# Mutating an antibody Fv against maltose O-acetyltransferase

The target is maltose O-acetyltransferase.

Target sequence: MCPYYLNHPLSPSKRRQHIGQAKPVTIGRDVWIGANCTILPGVTIGNNVVIAAGAVVTKDVPDNCVAGGVPAKIIREINDATEEIENEG

Starting Fv, numbered sequentially along each chain: VH: EVQLVESGGGLVQPGGSLRLSCAASGFTADFAFYHWVRQAPGKGLEWVARIFTLRGTIRYADSVKGRFTISADTSKNTAYLQMNSLRAEDTAVYYCSRLDLDGPELRDVWGQGTLVTVSS VL: DIQMTQSPSSLSASVGDRVTITCRASQDIKDFLAWYQQKPGKAPKLLIYSADSLESGVPSRFSGSRSGTDFTLTISSLQPEDFATYYCQQSYGGPYTFGQGTKVEIK

Predicted complex (target, then binder):
């Protein structure tokens, strides 16, 4: 499996063609998911999130963080909202 | 084997400039979190700067803002710290660190450090 | 800036002792707290991340805990190789900050 990057949120109500009994996985915008990750049904992943490769995500992941491991845990904050992006190339 | 090697430290006069490099090897991810952390002789650790190369976002400690510039060249797996208008209080060992995102076990990888001495 | 107030600044203990080091954050930092060990002349070594998660290869005598904005590193049975300085670090908001460190000396 390849890592992938989402720069637009997946809306459960708009992008799901599921029969209504499944627990949806919800993923926000600007989410990078490493290779070989498992995301359990019903998990919500917020915006601006990095999931390290091989992680097993069993609980919701808040906005603006790095998560990883088995089971996945929050490792680093990456919230850019309190400081403007300045002088980046 | 994952590895970070810092270079570019040395003796410089106040007001001078140095460019530190942090060469990464053995990592497979296309992006990284690079941190610079410094330690003045006999003192504690002080975080200096971070770059998140996926989005190009940067943060600085207040003590270096406007004088230091962190950057990265992903094609060379190298982060840089351009230090301008150096002051005596910038004298420290400068460490680079990078979070390893290539597997389920997280590794916080550090280099050996490079000494910067700012003295007349 | 988020300040990390670490205590004590130093301590002496015997091999086999239980050692406890605390950090207090000046505001809520969730679980974005790490503990590092540093020996003289060496780079810091990560012990605990996410407040209570043990880094790979770190002995199980090390543990971390959180109660609100108070964080604790515990060494359950101090060993001679645990002589070092310990730092907490928050990575919740920028700039990231370290506590001032705790020097642990073996009697």
């Amino acid at each position: 499996m390849c890592p992938y990057y989402l720069n637009h949120p997946l809306s459960p109500s708009k992008r799901r063609q599921h029969i209504g009994q499944a627990k949806p996985v919800t993923i926000g915008r600007d989410v990078w998911i490493g290779a070989n990750c498992t995301i359990l049904p019903g998990v919500t992943i917020g915006n601006n999130v990095v999931i390290a490769a091989g992680a097993v995500v069993t609980k919701d992941v808040p906005d603006n963080c790095v998560a990883g491991g088995v089971p996945a845990k929050i490792i680093r904050e990456i919230n850019d909202a309190t400081e403007e992006i300045e002088n980046e190339g | 084997e994952v590895q970070l090697v810092e270079s570019g430290g040395g003796l410089v006069q106040p007001g001078g400039s140095l460019r530190l490099s942090c060469a990464a090897s053995g990592f497979t991810a296309d992006f990284a979190f690079y941190h610079w952390v410094r330690q003045a002789p006999g003192k504690g650790l002080e975080w200096v700067a971070r770059i998140f190369t996926l989005r190009g976002t940067i943060r600085y400690a207040d003590s270096v803002k406007g004088r230091f510039t962190i950057s990265a060249d992903t094609s060379k797996n190298t982060a840089y710290l351009q230090m301008n208008s150096l002051r005596a209080e910038d004298t420290a060992v400068y460490y680079c660190s990078r979070l390893d995102l290539d597997g389920p076990e997280l590794r916080d990888v550090w280099g050996q450090g490079t000494l910067v001495t700012v003295s007349s | 800036d988020i300040q990390m107030t670490q205590s004590p600044s130093s301590l002496s203990a015997s091999v086999g002792d239980r050692v406890t080091i605390t950090c207090r954050a000046s505001q809520d930092i969730k679980d974005f707290l790490a503990w590092y060990q540093q020996k003289p002349g060496k780079a810091p070594k990560l012990l605990i991340y996410s407040a209570d998660s043990l880094e790979s290869g770190v002995p199980s005598r090390f543990s971390g805990s959180r109660s609100g904005t108070d964080f604790t590193l515990t060494i359950s049975s101090l060993q001679p190789e645990d002589f070092a300085t310990y730092y907490c670090q928050q990575s919740y908001g920028g700039p990231y900050t370290f506590g001032q460190g705790t020097k642990v000396e073996i009697k």

Nothing here comes from a binding measurement; every structure and effect is a prediction.

## The VH loops and the VL contact patch

The first variant has leucine in place of VH Phe31, which packs on target Trp32 and Val50, and glutamine in place of VH Gly56, which grazes target Glu88. It ranks about level with the start, which remains the incumbent. The leucine keeps only Trp32 and the glutamine finds no partner, so an aromatic ring at VH 31 seems optional.

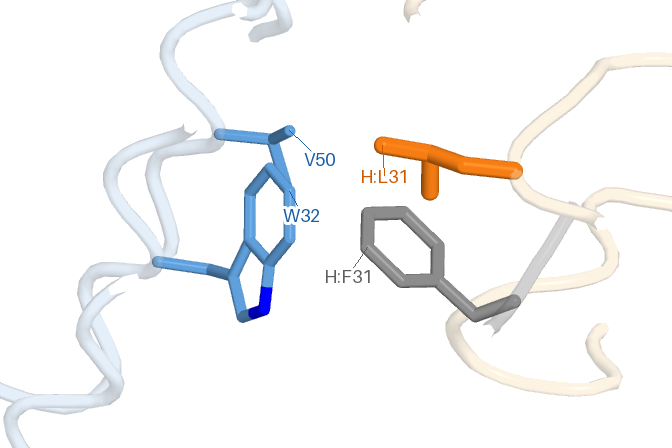
Leucine in place of VH Phe31 near target Trp32 and Val50, with the old side chain gray, the new one orange and target residues blue. Each close-up shows one of several predicted models, with close polar atoms joined by dashes; the text follows the consensus of the predictions, so the two can differ.

Next, isoleucine replaces VL Phe32, which rests on target Cys65, Ile74, Arg76 and Glu77, and lysine replaces VL Tyr92, which only brushes Glu77. This variant is predicted to bind far better and becomes the incumbent. The isoleucine retains all but Cys65, while the lysine packs against Glu77 and forms a salt bridge with it. Charge pairing and a more compact fit may both contribute.

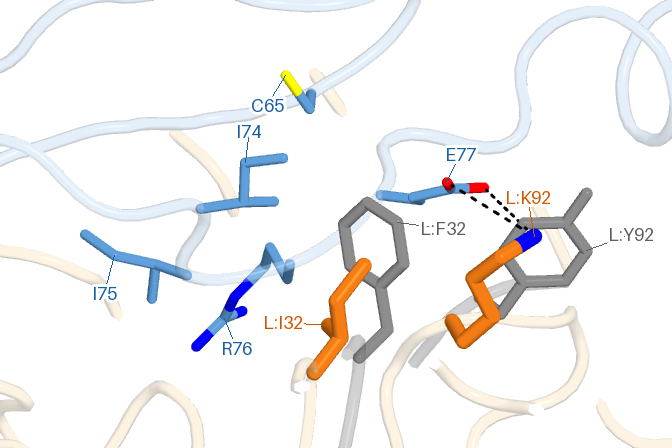
Isoleucine in place of VL Phe32 and lysine in place of VL Tyr92, with target Cys65, Ile74, Arg76 and Glu77.

Three mutations follow: serine in place of VH Thr57, threonine in place of VL Ser91, and aspartate in place of VL Tyr96. The old VH threonine hydrogen-bonds to target Asp80. Both old VL residues touch target Arg76 and bond to the Glu77 backbone, and VL Ser91 also bonds to the target Ile75 backbone. The set is expected to enhance affinity, and all three join the incumbent. VL Thr91 preserves its predecessor's contacts, VH Ser57 loses the Asp80 bond, and VL Asp96 makes a salt bridge with Arg76. That bridge, plus another appearing between VL Lys30 and Glu77, plausibly outweighs VH Arg50 now sitting near the like-charged Arg76.

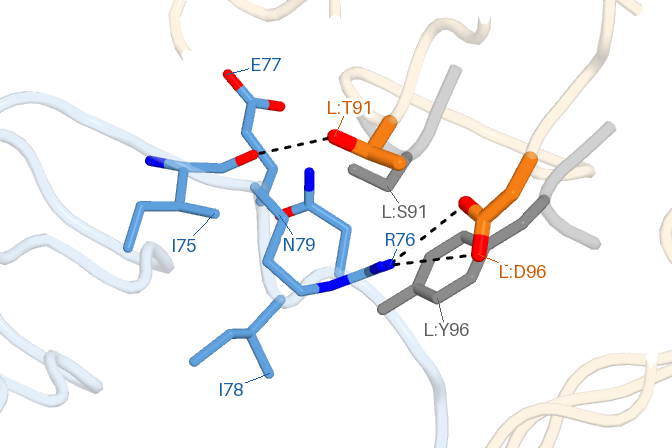
Threonine in place of VL Ser91 and aspartate in place of VL Tyr96, beside target Ile75 through Asn79.

## Around target Trp32 and the strand from Lys73 to Glu77

The next variant carries tyrosine in place of VH Phe31, serine in place of VH Leu106, and glutamine in place of VL Ser50. In the incumbent, the phenylalanine touches target Trp32 and Val50, the leucine has no stable contact, and the serine touches target Lys73 and bonds to the Ile74 backbone. The combination ranks worse. The tyrosine holds only Trp32, VH Ser106 reaches target Ile75, and the glutamine gives up both of its predecessor's contacts, perhaps because it is too long for that spot.

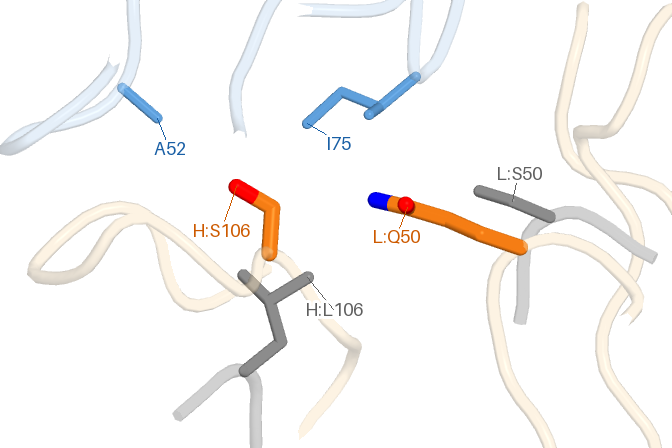
Glutamine in place of VL Ser50 and serine in place of VH Leu106 near target Ala52 and Ile75, with the old binder overlaid on the new pose.

Tyrosine in place of VH Phe31, over target Trp32 and Val50, is then paired with tyrosine in place of VL Asp96, the partner of target Arg76. This is predicted to diminish binding. VH Tyr31 again misses Val50, and VL Tyr96 exchanges the salt bridge for a bond to the target Glu77 backbone. The result fits a preference for an acid beside Arg76, though either mutation could be responsible.

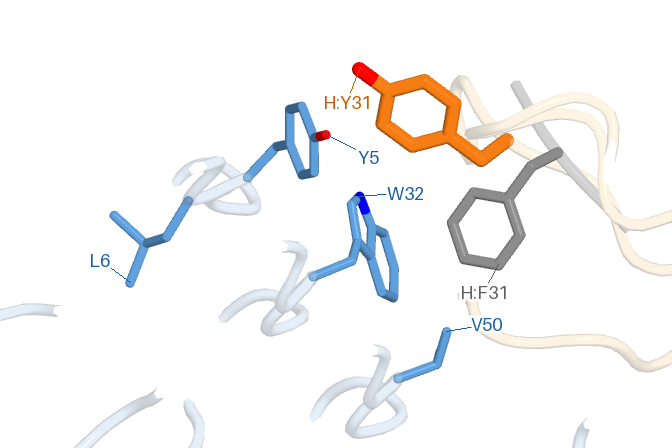
Tyrosine in place of VH Phe31, with target Tyr5, Leu6, Trp32 and Val50.

Another variant puts methionine in place of VH Phe52, which lies against target Ile78, and tyrosine in place of VL Ser53, which hydrogen-bonds to target Lys73. Predicted binding hardly changes, so the incumbent stays. The methionine keeps Ile78, and the tyrosine spreads across target Gly69, Pro71 and Lys73, bonding to the Pro71 backbone. The pose also shifts, so the new contacts may merely compensate for lost ones.

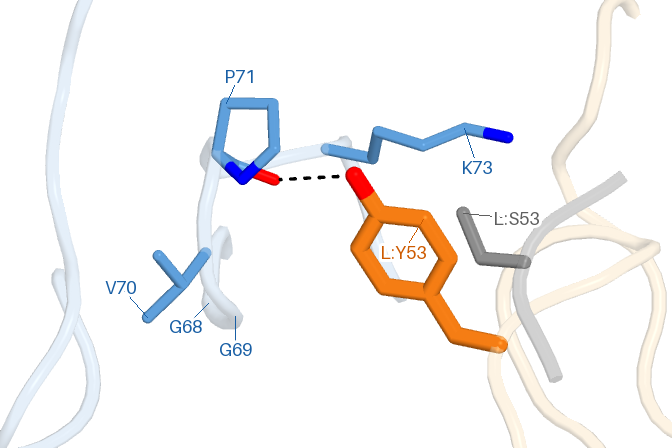
Tyrosine in place of VL Ser53, with target Gly69, Pro71 and Lys73.

Serine in place of VH Asp30 and asparagine in place of VH Leu106 change two residues with no lasting target contact. The variant ranks about the same and is not kept. Neither newcomer engages the target, which probably explains the tolerance.

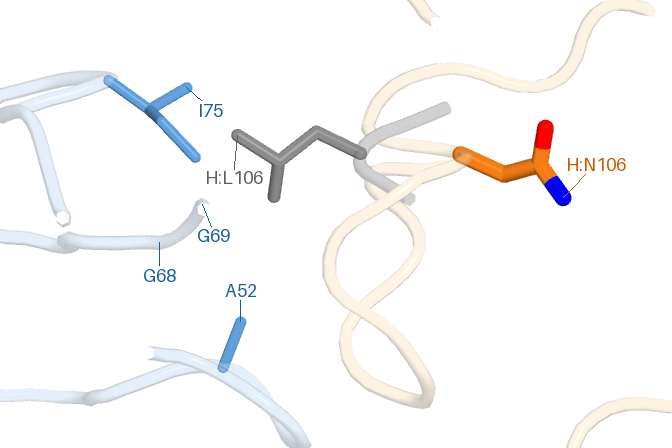
Asparagine in place of VH Leu106, with target Ala52, Gly68, Gly69 and Ile75.

Valine then replaces VH Leu99, which skims target Val66 and Ile75, while phenylalanine replaces VL Ile32, which packs on target Ile74, Arg76 and Glu77. The pair is expected to reduce affinity sharply. The valine loses touch with the target. The phenylalanine adds Ile75, but VL Thr91 loses its Arg76 packing and its backbone bond to Glu77. The ring may crowd this patch, although the shorter valine could also loosen it.

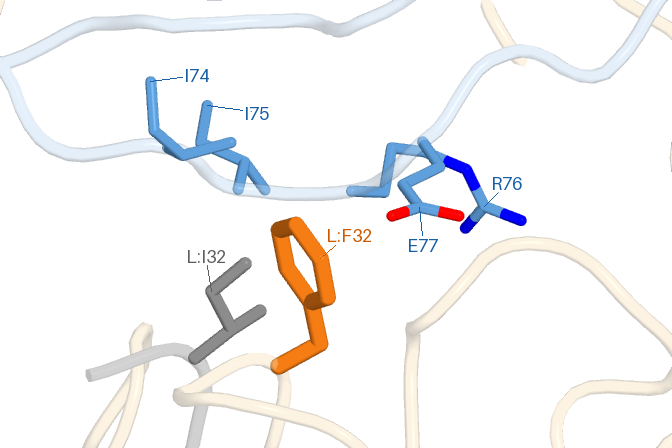
Phenylalanine in place of VL Ile32, against target Ile74 through Glu77.

Now come alanine in place of VH Phe31, phenylalanine in place of VH Tyr34, and serine in place of VL Thr91. The first of these old residues covers target Trp32 and Val50, the second has no firm contact, and the third touches target Arg76 and bonds to the Ile75 and Glu77 backbones. No real change in binding is predicted, and the incumbent stands. The alanine still meets Trp32, VH Phe34 stays clear of the target, and the serine keeps only Arg76. The contacts don't explain why these losses cost so little.

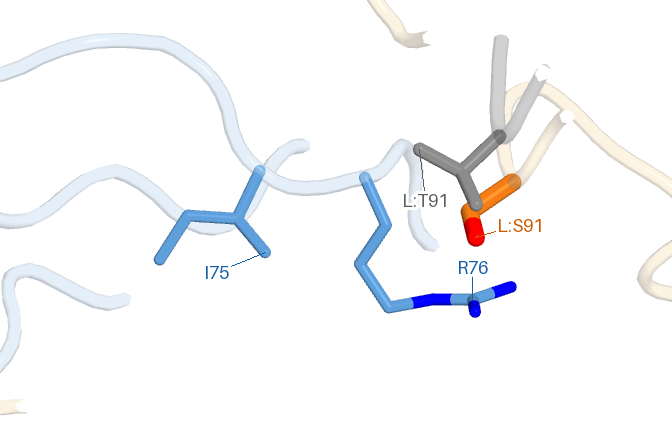
Serine in place of VL Thr91, beside target Ile75 and Arg76.

## The surface around target Val50 and its neighboring loops

This variant has glycine in place of VH Phe33, tyrosine in place of VH Leu101, and asparagine in place of VL Lys30. The phenylalanine packs on target Val66, Arg76 and Ile78. The leucine covers target Val50 and Ala52 and shares a backbone bond with Ala53, while the lysine pairs with target Glu77. Together the mutations are expected to hurt. The glycine and asparagine engage nothing, and the pose moves, with the tyrosine touching target Trp32, Val50 and Val66 and keeping the backbone bond. Its wider reach apparently cannot offset the lost ring and salt bridge.

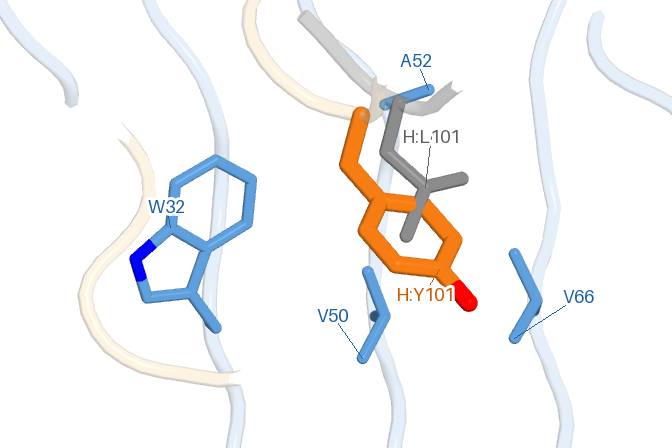
Tyrosine in place of VH Leu101, among target Trp32, Val50, Ala52 and Val66.

Aspartate goes in place of VH Gly56, which has no steady partner, and proline in place of VH Gly103, which grazes target Ala53. The variant is predicted to bind worse. Contacts at both positions are unchanged, though VH Pro104 leaves target Gly54. Glycine permits backbone shapes that proline cannot adopt, so loop strain is one possibility.

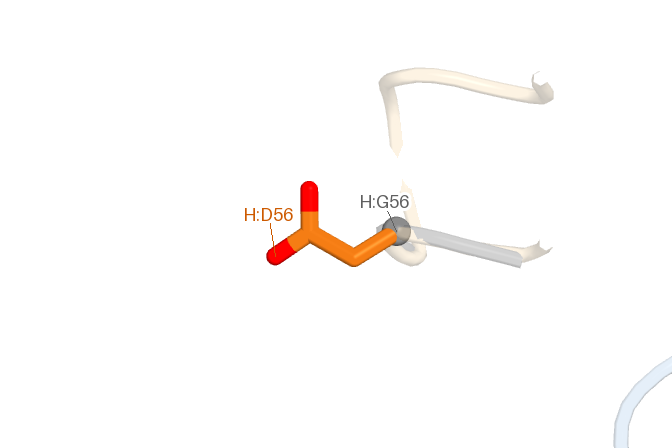
Aspartate in place of VH Gly56, with the old binder overlaid on the new pose and no target residue near enough to draw.

Tyrosine in place of VH Phe31, on target Trp32 and Val50, is next combined with glycine in place of VH Ser57, which brushes target Asp80. It ranks worse than the incumbent. The tyrosine keeps only Trp32, and the glycine touches nothing. Losing Val50 is a poor explanation, since leucine and alanine lose it too without an evident penalty. The tyrosine's hydroxyl or a floppier loop might matter more.

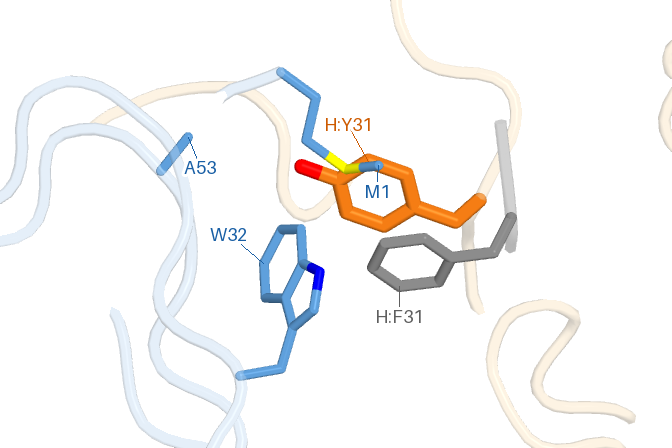
Tyrosine in place of VH Phe31 near target Met1, Trp32 and Ala53, with the old binder overlaid on the new pose.

The same mutation at VH Phe31 then accompanies serine in place of VH Leu101, the residue covering target Val50 and Ala52. Predicted affinity is greatly reduced. Here the tyrosine retains both target Trp32 and Val50. The serine keeps Ala52 and the backbone bond to target Ala53 but falls short of Val50, suggesting that VH 101 needs hydrophobic bulk.

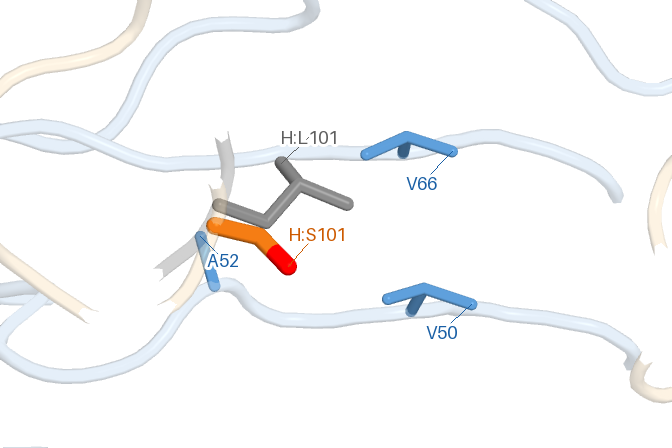
Serine in place of VH Leu101, with target Val50, Ala52 and Val66.

## The CDR3 loops of both chains

Lysine replaces VH Pro104, which sits on target Gly54, and tyrosine replaces VL Thr91, which touches target Arg76 and bonds to the Ile75 and Glu77 backbones. This is expected to hurt considerably. The lysine finds no partner, and the tyrosine packs on Ile75 and Arg76 without either bond. The variant with VL Ser91 lost those bonds and the Gly54 contact without slipping, so tyrosine's bulk or the loss of proline's rigidity is a likelier cause.

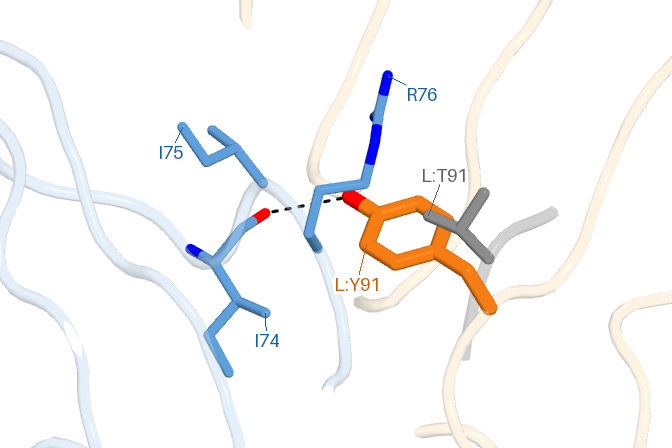
Tyrosine in place of VL Thr91, against target Ile74, Ile75 and Arg76.

Asparagine in place of VH Leu101 comes with leucine in place of VH Gly103. The old leucine packs on target Val50 and Ala52 and bonds to the Ala53 backbone, while the glycine just reaches Ala53. The variant ranks far worse. The asparagine loses both packing and bond, and the new leucine adds nothing. A polar residue again seems ill suited to this nonpolar patch, though replacing the glycine may contribute.

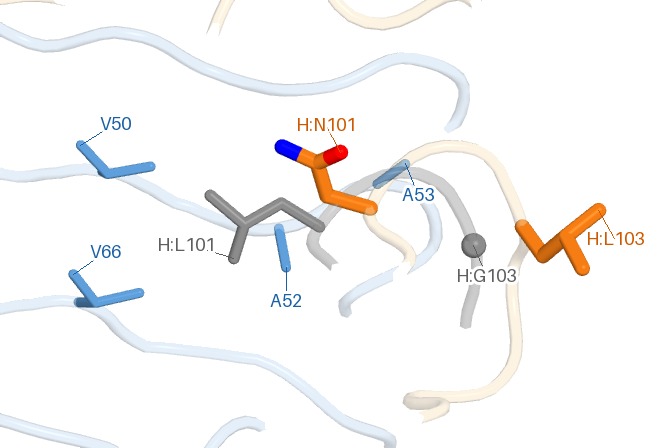
Asparagine in place of VH Leu101 and leucine in place of VH Gly103, with target Val50, Ala52, Ala53 and Val66.

## What this target wants

The best design is the third variant, with VH Ser57 and VL Ile32, Thr91, Lys92 and Asp96. It is predicted to bind far better than the start, with moderate confidence in the modelled interface.

Final Fv: VH: EVQLVESGGGLVQPGGSLRLSCAASGFTADFAFYHWVRQAPGKGLEWVARIFTLRGSIRYADSVKGRFTISADTSKNTAYLQMNSLRAEDTAVYYCSRLDLDGPELRDVWGQGTLVTVSS VL: DIQMTQSPSSLSASVGDRVTITCRASQDIKDILAWYQQKPGKAPKLLIYSADSLESGVPSRFSGSRSGTDFTLTISSLQPEDFATYYCQQTKGGPDTFGQGTKVEIK

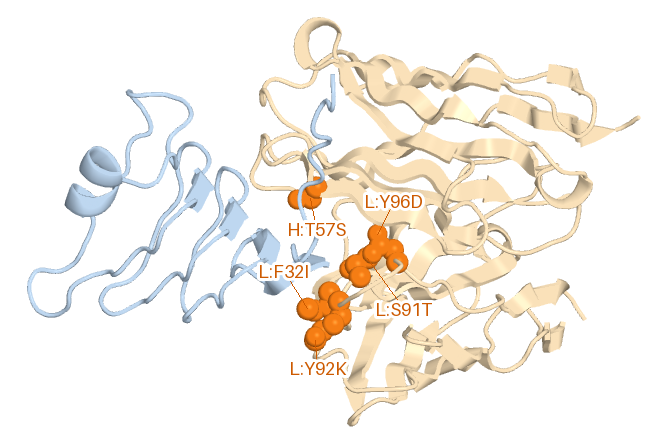
The final complex, with the target pale blue, the binder pale orange and side chains that differ from the start as orange spheres.

No mutation was tested alone, so individual preferences are inferences. Along target Lys73 to Glu77, the predictions favor complementary charges: aspartate at VL 96 for Arg76, lysines at VL 92 and 30 for Glu77, and aspartate at VL 52 for Lys73. They also favor compact residues here, with isoleucine at VL 32, threonine or serine at VL 91, and serine at VL 50.

On the VH side, they favor leucine at 101 over target Val50 and Ala52, phenylalanine at 33 over target Val66 and Ile78, and glycine and proline at 103 and 104. VH 30 and 106 look permissive, and VH 31 appears to accept leucine or alanine, although every variant with tyrosine there ranks worse. Above all, the predictions argue against small polar residues at VH 101 and aromatic rings at VL 32 or 91.